# Substitutions in a nanobody against a DinB family protein

Target, a DinB family protein: MNRPGAVGALLDIYEQAITDLQNVIQTIPDNVLTDIIDEKTTNEDCKSIQAILSHVVSAGYSYAISIHNGKGHVMERPNRIFHVTIAEYLNDLTNVFLFTENVFREIKDDELEQYDDSLKIKTGWGQLYDIEQLTEHAIVHILRHKRQIEKIKSGKLN

Starting nanobody, numbered sequentially along the chain: QVQLVESGGGLVQTGDSLRLSCAASGRTSSIYSMGWFRQAPGKERELVAAILWSIGITYYADFAKGRFTISRDNAKNMLYLRMSSLKPEDTAVYYCAAATRFSVFFKVEDFDYWGQGTQVTVSS

Predicted starting complex, target first:
């Protein structure tokens, strides 16, 4: 898909990242989701494929909600949901992209970059981002966890 | 082809609480979001609260935040609105609405299906 403008380019790249992650996970058996991958990690978000995917979905909504609320809306972040099937995660990934695409319907290309700190979005980790930076972060976040799951698949499902 | 039926309206006193219910039937798998709207005499229909059906993300109009709670039961296809600390200004016909198109702005135009409404009257 070739959406117009800089917003369109970001959405096209995000959609591809979501699709790439969906392609990686669609072959994972449901009963593997809860297997503990790294007993040494202190990060509960990386403990299992289930934890990784639930984190990815929750973070995706949080990034989009932060952008939406930056425009004066008031949306609350959803509770994290842990699914027991891959099909449910495929659906969640589709929906988080649709949600994000909808948030961007009111965002113009010239709103992506922002140099005035008072107009930036305060992230949950304490940094100030413009919409472009947060969207780039969201895309890379998908790709980083895709890579993580690919490594798990290679070591566990071979 | 979604049908919506509201219930739970009535006459209450200032400060009371009331719970509205909405039963959805028909092609409910096509619902992306649902909402409660209200319309007082001589005024335009206005959003009270909305919820994204599958994920449960909620949105509230300013006058509703802190006093009203929207919730849903996906298994029963039920939408609820719990209203507390009711004021005479809350007197209106309350409508349940469903959207089969995905939107995060919750305008009246975004909702495809509407109930007949239930009257809520708050006396002083």
């Amino acid at each position: 898909m070739n959406r117009p403008g800089a917003v369109g380019a970001l959405l096209d790249i995000y959609e591809q990242a979501i699709t790439d992650l969906q392609n990686v996970i669609q072959t994972i058996p449901d009963n593997v989701l809860t297997d503990i991958i790294d007993e040494k990690t202190t990060n509960e978000d990386c403990k299992s494929i289930q934890a990784i995917l639930s984190h990815v979905v929750s973070a995706g909504y949080s990034y989009a909600i932060s952008i939406h609320n930056g425009k004066g809306h008031v949306m609350e972040r959803p509770n994290r949901i842990f699914h027991v099937t891959i099909a449910e995660y495929l659906n969640d990934l589709t929906n988080v992209f649709l949600f994000t695409e909808n948030v961007f319907r009111e965002i113009k290309d010239d709103e992506l970059e922002q140099y005035d700190d008072s107009l930036k979005i305060k992230t949950g980790w304490g940094q100030l981002y413009d919409i472009e930076q947060l969207t780039e972060h969201a895309i890379v976040h998908i790709l980083r966890h895709k890579r993580q799951i690919e490594k798990i698949k290679s070591g566990k499902l071979n | 082809q979604v049908q919506l039926v509201e219930s739970g309206g009535g006459l209450v006193q200032t400060g009371d609480s009331l719970r509205l219910s909405c039963a959805a039937s028909g092609r409910t798998s096509s619902i992306y979001s649902m909402g409660w709207f209200r319309q007082a005499p001589g005024k335009e229909r206005e959003l009270v609260a909305a919820i994204l059906w599958s994920i449960g993300i909620t949105y509230y109009a300013d006058f509703a935040k802190g006093r009203f709670t929207i919730s849903r039961d996906n298994a029963k296809n039920m939408l609820y609105l719990r209203m507390s600390s009711l004021k005479p200004e809350d007197t209106a016909v309350y409508y349940c609405a469903a959207a089969t198109r995905f939107s995060v702005f919750f305008k009246v135009e975004d909702f495809d299906y509407w109930g007949q409404g239930t009257q809520v009257t708050v006396s002083s």

None of these binders has been made or tested, so all structures and binding effects are predictions.

## 1. F105L + F106Y

The CDR3 substitutions F105L + F106Y are predicted to destabilize the complex severely. In the starting design, binder F105 lies against target H68, H73 and E106, and binder F106 touches target M75. The candidate has no reliable pose, so its contacts are unknown, and this pair alone cannot show which substitution is responsible.

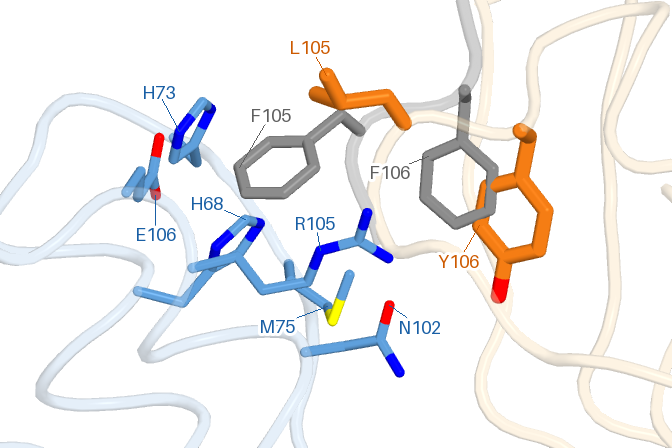
F105L + F106Y near target H68, H73, M75 and E106, with old side chains in gray, new ones in orange and target residues in blue. Each close-up shows one of several predicted models, with close polar atoms joined by dashes; the text counts only contacts that most of the models share.

## 2. A99S + F105T

With A99S + F105T, also in CDR3, the prediction is a far less stable complex. Binder A99 has no consistent target contact, whereas F105T removes the ring beside target H68 and H73. That makes F105T the likelier cause, though it is not isolated and the candidate cannot be placed with confidence.

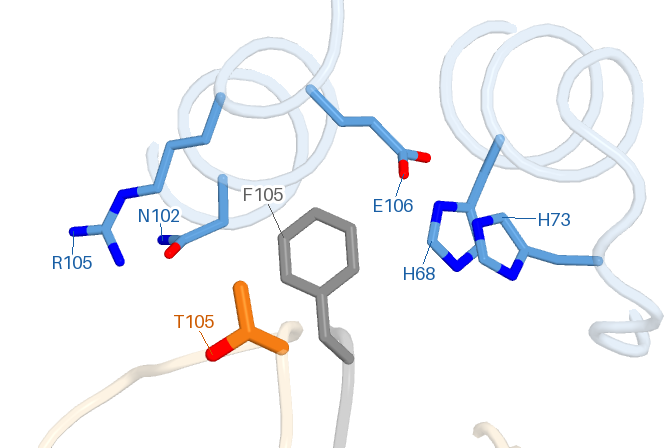
F105T beside target H68, H73 and E106.

## 3. F105L

On its own, F105L is predicted to destabilize the complex strongly. No dependable pose remains, so this substitution could account for candidate 1. Leucine is hydrophobic too, which suggests that target H68 and H73 favor the size or flat face of an aromatic ring.

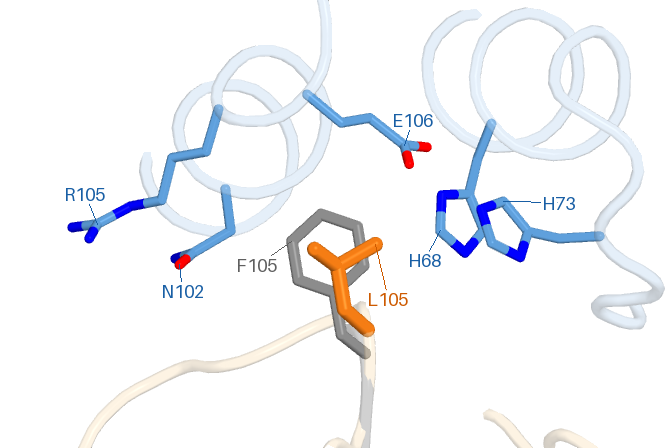
F105L beside target H68, H73 and E106.

## 4. F105N

F105N brings a large predicted destabilization, again without a trustworthy pose. Asparagine could in principle hydrogen bond to target H68, H73 or E106, but a small amide seems a poor replacement for the broad surface of phenylalanine.

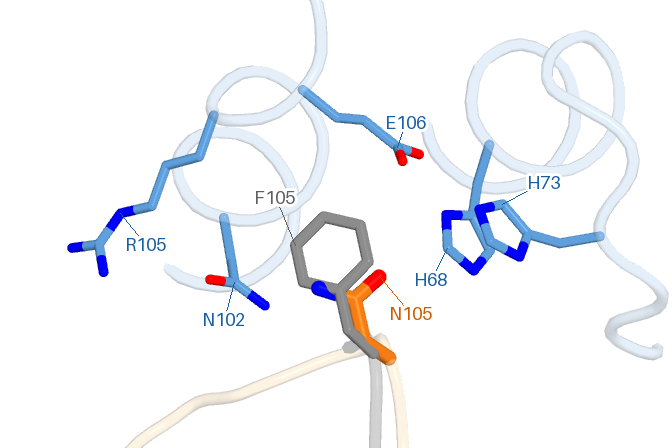
F105N with target H68, H73 and E106.

## 5. V104T

One position earlier in CDR3, V104T is predicted to destabilize the complex greatly. Binder V104 nestles among target H68, F99, N102 and V103, with a backbone hydrogen bond to H68, while the candidate finds no convincing placement. Threonine has nearly the shape of valine, so the probable cost is burying a hydroxyl where a methyl fits.

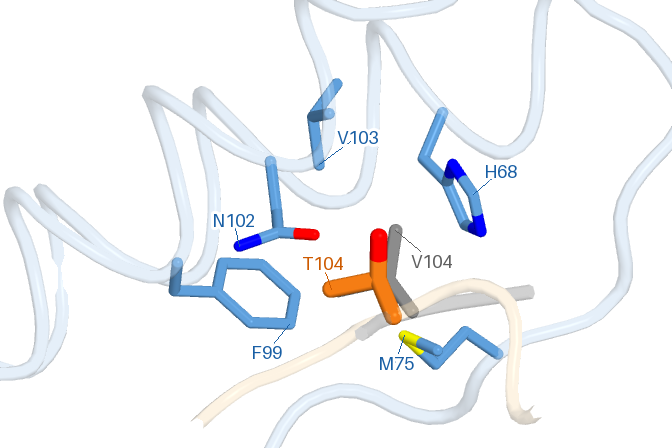
V104T among target H68, F99, N102 and V103.

## 6. T58F

In CDR2, T58F is predicted to stabilize the complex, and this candidate replaces the start as the best design so far. Binder T58 only grazes target V74, M75 and E76, and F58 makes no lasting contact. Binder I55 also loses touch with target P78. The contacts do not explain the gain.

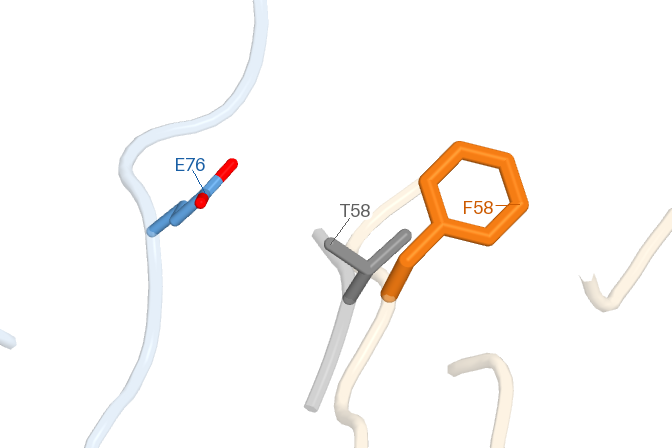
T58F near target E76.

## 7. F102L

Adding F102L in CDR3 stabilizes the modelled complex further, so it is carried forward. Like the phenylalanine, binder L102 rests against target L98, F99 and N102 and keeps a backbone hydrogen bond to N102. Leucine may fit this helical surface more comfortably, but the unchanged contacts offer no clear reason.

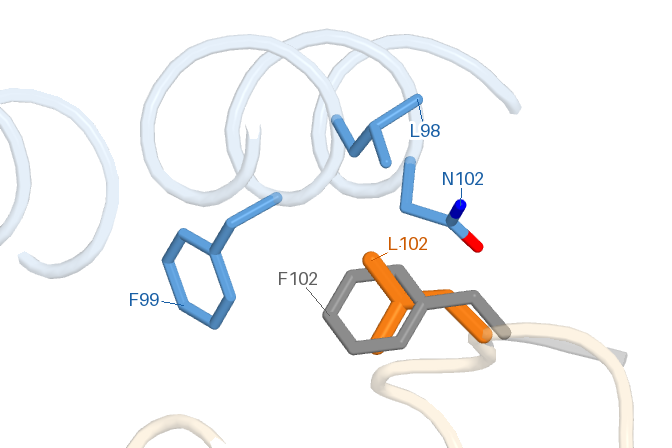
F102L against target L98, F99 and N102.

## 8. I55V

The CDR2 substitution I55V is predicted to destabilize the complex and is dropped. Binder I55 touches target Y61 and F99, whereas valine reaches only Y61. The shorter side chain probably leaves this aromatic patch less well covered, and a contact gained between binder framework K65 and target V74 does not appear to compensate.

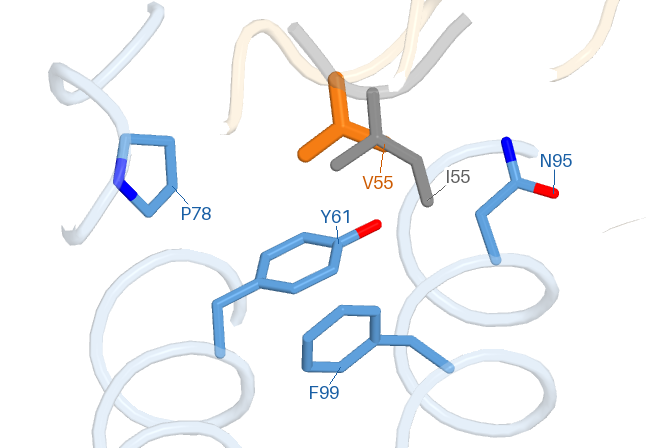
I55V near target Y61, P78 and F99.

## 9. V104E

A much less stable complex is predicted for V104E in CDR3, with no credible pose. Glutamate would bring extra length and a charge into the valine's niche by target F99 and V103. Together with V104T, this points to a need for a compact nonpolar side chain.

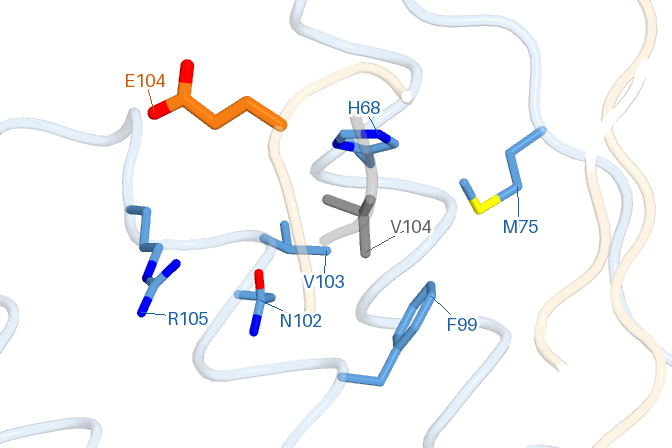
V104E laid onto the earlier design's pose, among target H68, F99, N102 and V103.

## 10. Y59F + F106K

Combining Y59F in CDR2 with F106K in CDR3 is predicted to destabilize the complex, and neither is kept. The ring at binder position 59 shifts from target V74 to M75, while binder K106 gives up the M75 contact that F106 makes. Binder V104 gains a backbone hydrogen bond to target N102. The cost could come from the missing hydroxyl, the lost hydrophobic contact, or both.

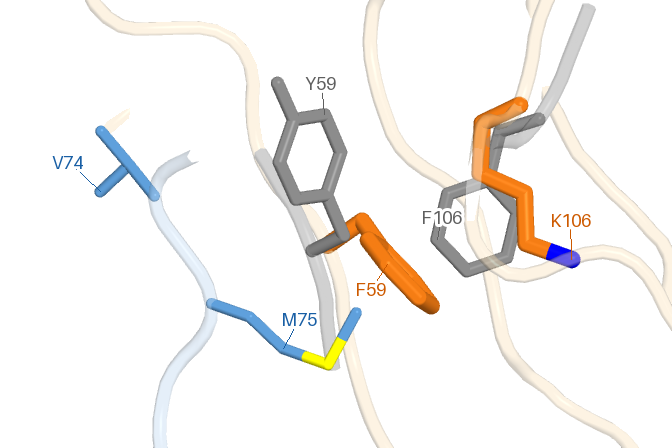
Y59F + F106K around target V74 and M75.

## 11. I55T

I55T destabilizes the predicted complex relative to the best design so far. Like valine, threonine keeps target Y61 but loses F99, although binder F58 now meets target E76. Since a polar and a nonpolar replacement both fall short, reduced reach is a plausible shared cause.

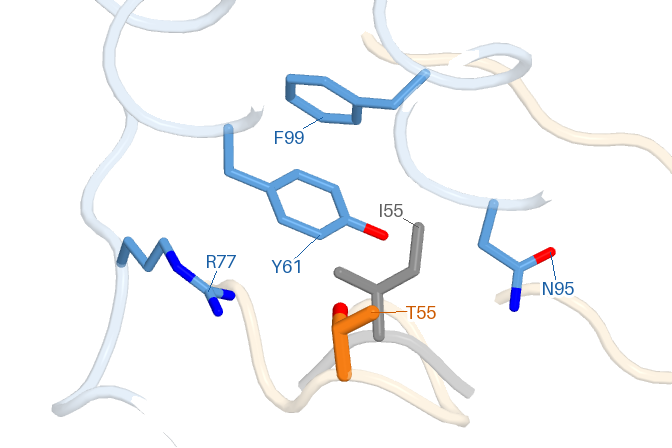
I55T near target Y61 and F99.

## 12. S54K + I55R

The CDR2 pair S54K + I55R is predicted to stabilize the complex, and both join the best design so far. Binder S54 only brushes target N95, and K54 has no steady partner. Binder R55 loses target F99 but keeps Y61, extends to P78 and I81, and forms a salt bridge with D92. Arginine seems well suited here, with a long stem for packing and a charged tip for the carboxylate.

Elsewhere, binder F58 gains packing and a backbone-to-backbone hydrogen bond with target E76, and binder Y59 gains a hydrogen bond to target H73. Binder L102 loses its contact with target F99 and its hydrogen bond to N102. R55 has the more visible role, but neither substitution is tried alone, so the credit belongs to the pair.

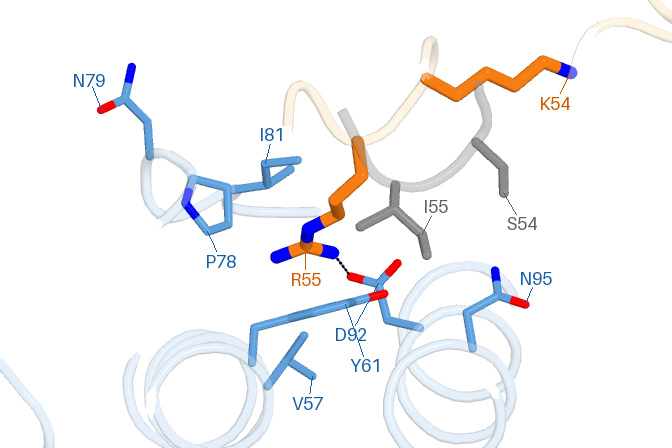
S54K + I55R with target Y61, P78, I81, D92 and N95.

## 13. F105L

In this newer background, F105L is again predicted to destabilize the complex, though less severely than in candidate 3. This time a pose survives, in which binder L105 retains target H73 and E106 but misses H68. That supports the idea that the ring is needed to span both histidines, and F105 stays. The substitutions accumulated since then may cushion the loss.

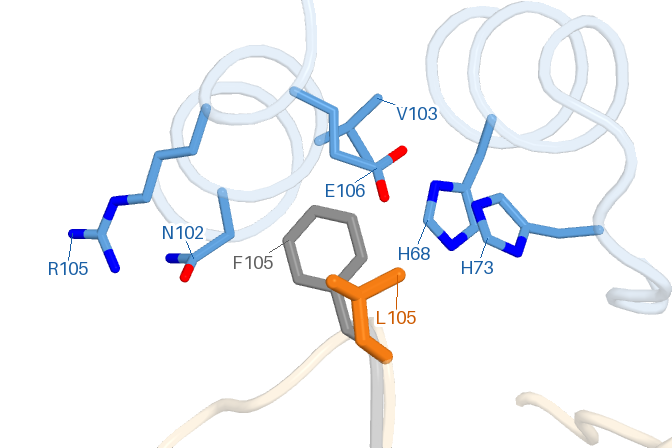
F105L alongside target H68, H73 and E106.

## 14. G56L

G56L in CDR2 lowers the predicted stability of the complex and is not kept. Glycine and leucine both only skim target P78, so the contacts give no explanation. The loop may depend on a backbone conformation that glycine adopts more easily.

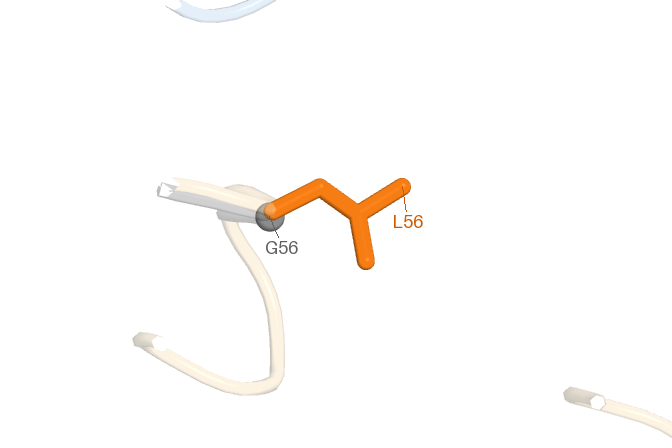
G56L, with no target residue close enough to be drawn.

## 15. Y59H

The prediction for Y59H in CDR2 is a sharply destabilized complex. Histidine still lies against target H73 and M75, but the tyrosine's hydrogen bond to H73 is gone. The shorter ring probably cannot put a polar group where the hydroxyl sits, and it also offers less nonpolar surface.

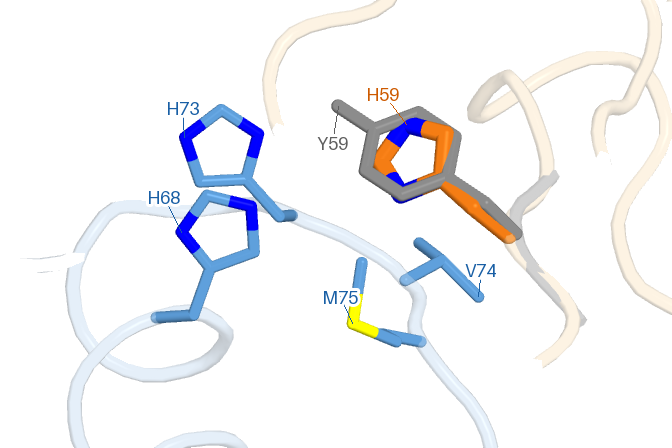
Y59H beside target H73, V74 and M75.

## 16. F58K

F58K is predicted to stabilize the complex, and lysine is carried forward at this CDR2 position. Both residues lean on target E76 and make the same backbone-to-backbone hydrogen bond with it. A positive charge near the glutamate may help, although no salt bridge appears in the model.

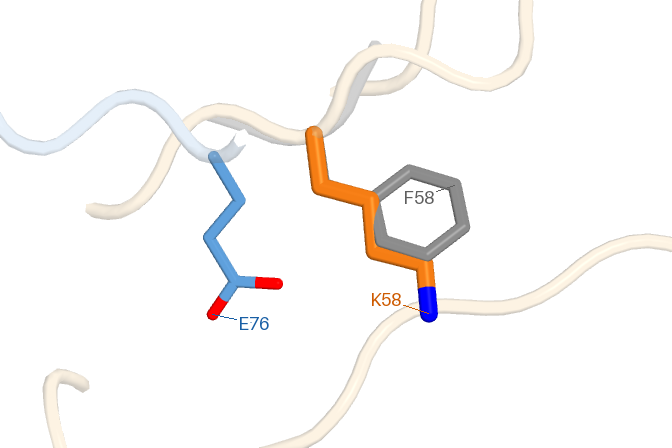
F58K next to target E76.

## 17. I57V

With I57V in CDR2, predicted stability is essentially unchanged, and the best design so far keeps isoleucine. Binder I57 contacts target Y61, I65, M75 and P78, and valine holds all but Y61. Binder R55 picks up a contact with target P78, which may offset that loss.

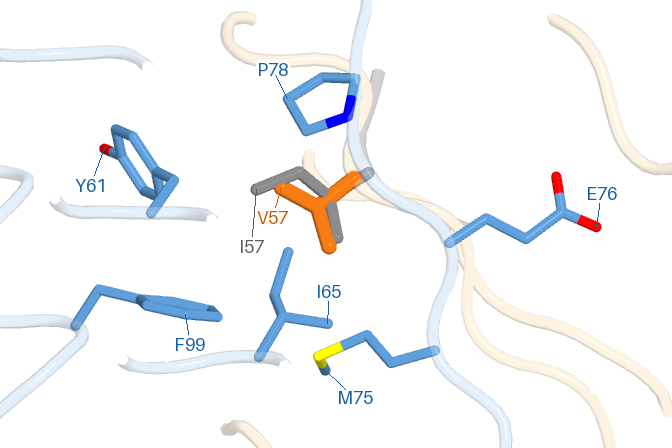
I57V among target Y61, I65, M75 and P78.

## 18. I57M

At the same position, I57M is predicted to destabilize the complex and is dropped. Methionine keeps target Y61 and P78 and reaches F99, but lets go of I65 and M75. Isoleucine and valine both hold those residues, suggesting that this hydrophobic patch prefers a compact, β-branched side chain.

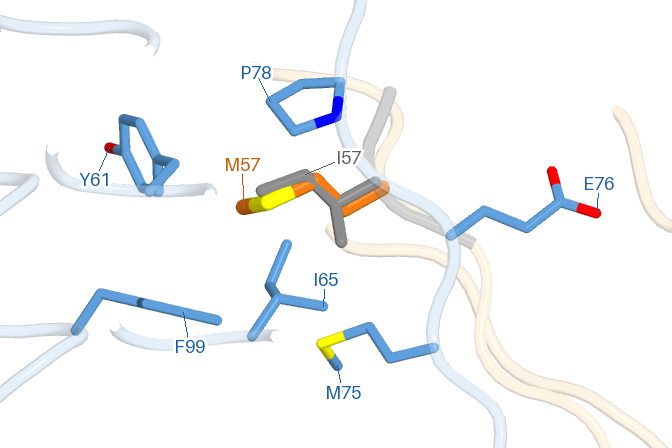
I57M among target Y61, I65, M75, P78 and F99.

## The final design and what the target favors

Candidate 16 is the best overall. It carries S54K + I55R + T58K + F102L relative to the start and is predicted to form a far more stable complex.

Final sequence: QVQLVESGGGLVQTGDSLRLSCAASGRTSSIYSMGWFRQAPGKERELVAAILWKRGIKYYADFAKGRFTISRDNAKNMLYLRMSSLKPEDTAVYYCAAATRLSVFFKVEDFDYWGQGTQVTVSS

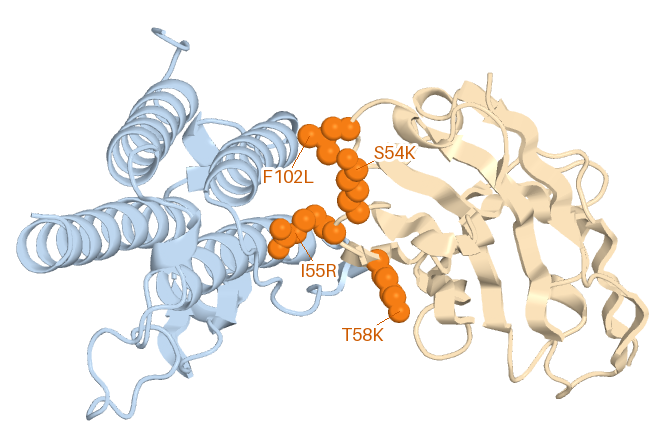
The whole final complex, with the target in pale blue, the binder in pale orange and the side chains that differ from the start as orange spheres.

In CDR3, the predictions favor hydrophobic side chains of particular shapes. Binder V104 fills the niche formed by target H68, F99, N102 and V103, and binder F105 spreads its ring across target H68, H73 and E106. Every replacement tried at either position is predicted to destabilize the complex. Leucine is preferred to phenylalanine at binder position 102. Binder F106 covers target M75, though its contribution is never isolated.

In CDR2, they favor isoleucine or valine at position 57 and a tyrosine at 59 that can hydrogen bond to target H73. Positive side chains also do well: binder K54 and R55 as a pair, with R55 reaching target D92, and binder K58 beside target E76. The backbones of binder K58 and Y60 pair with the target strand at E76 and V74. Binder L52 and K65 touch target F99 and V74 respectively, but like Y60 they are never varied.

The predictions argue against polar or charged residues at binder position 104, smaller nonaromatic ones at 105, shorter side chains at 55, leucine in place of G56, methionine at 57 and histidine at 59.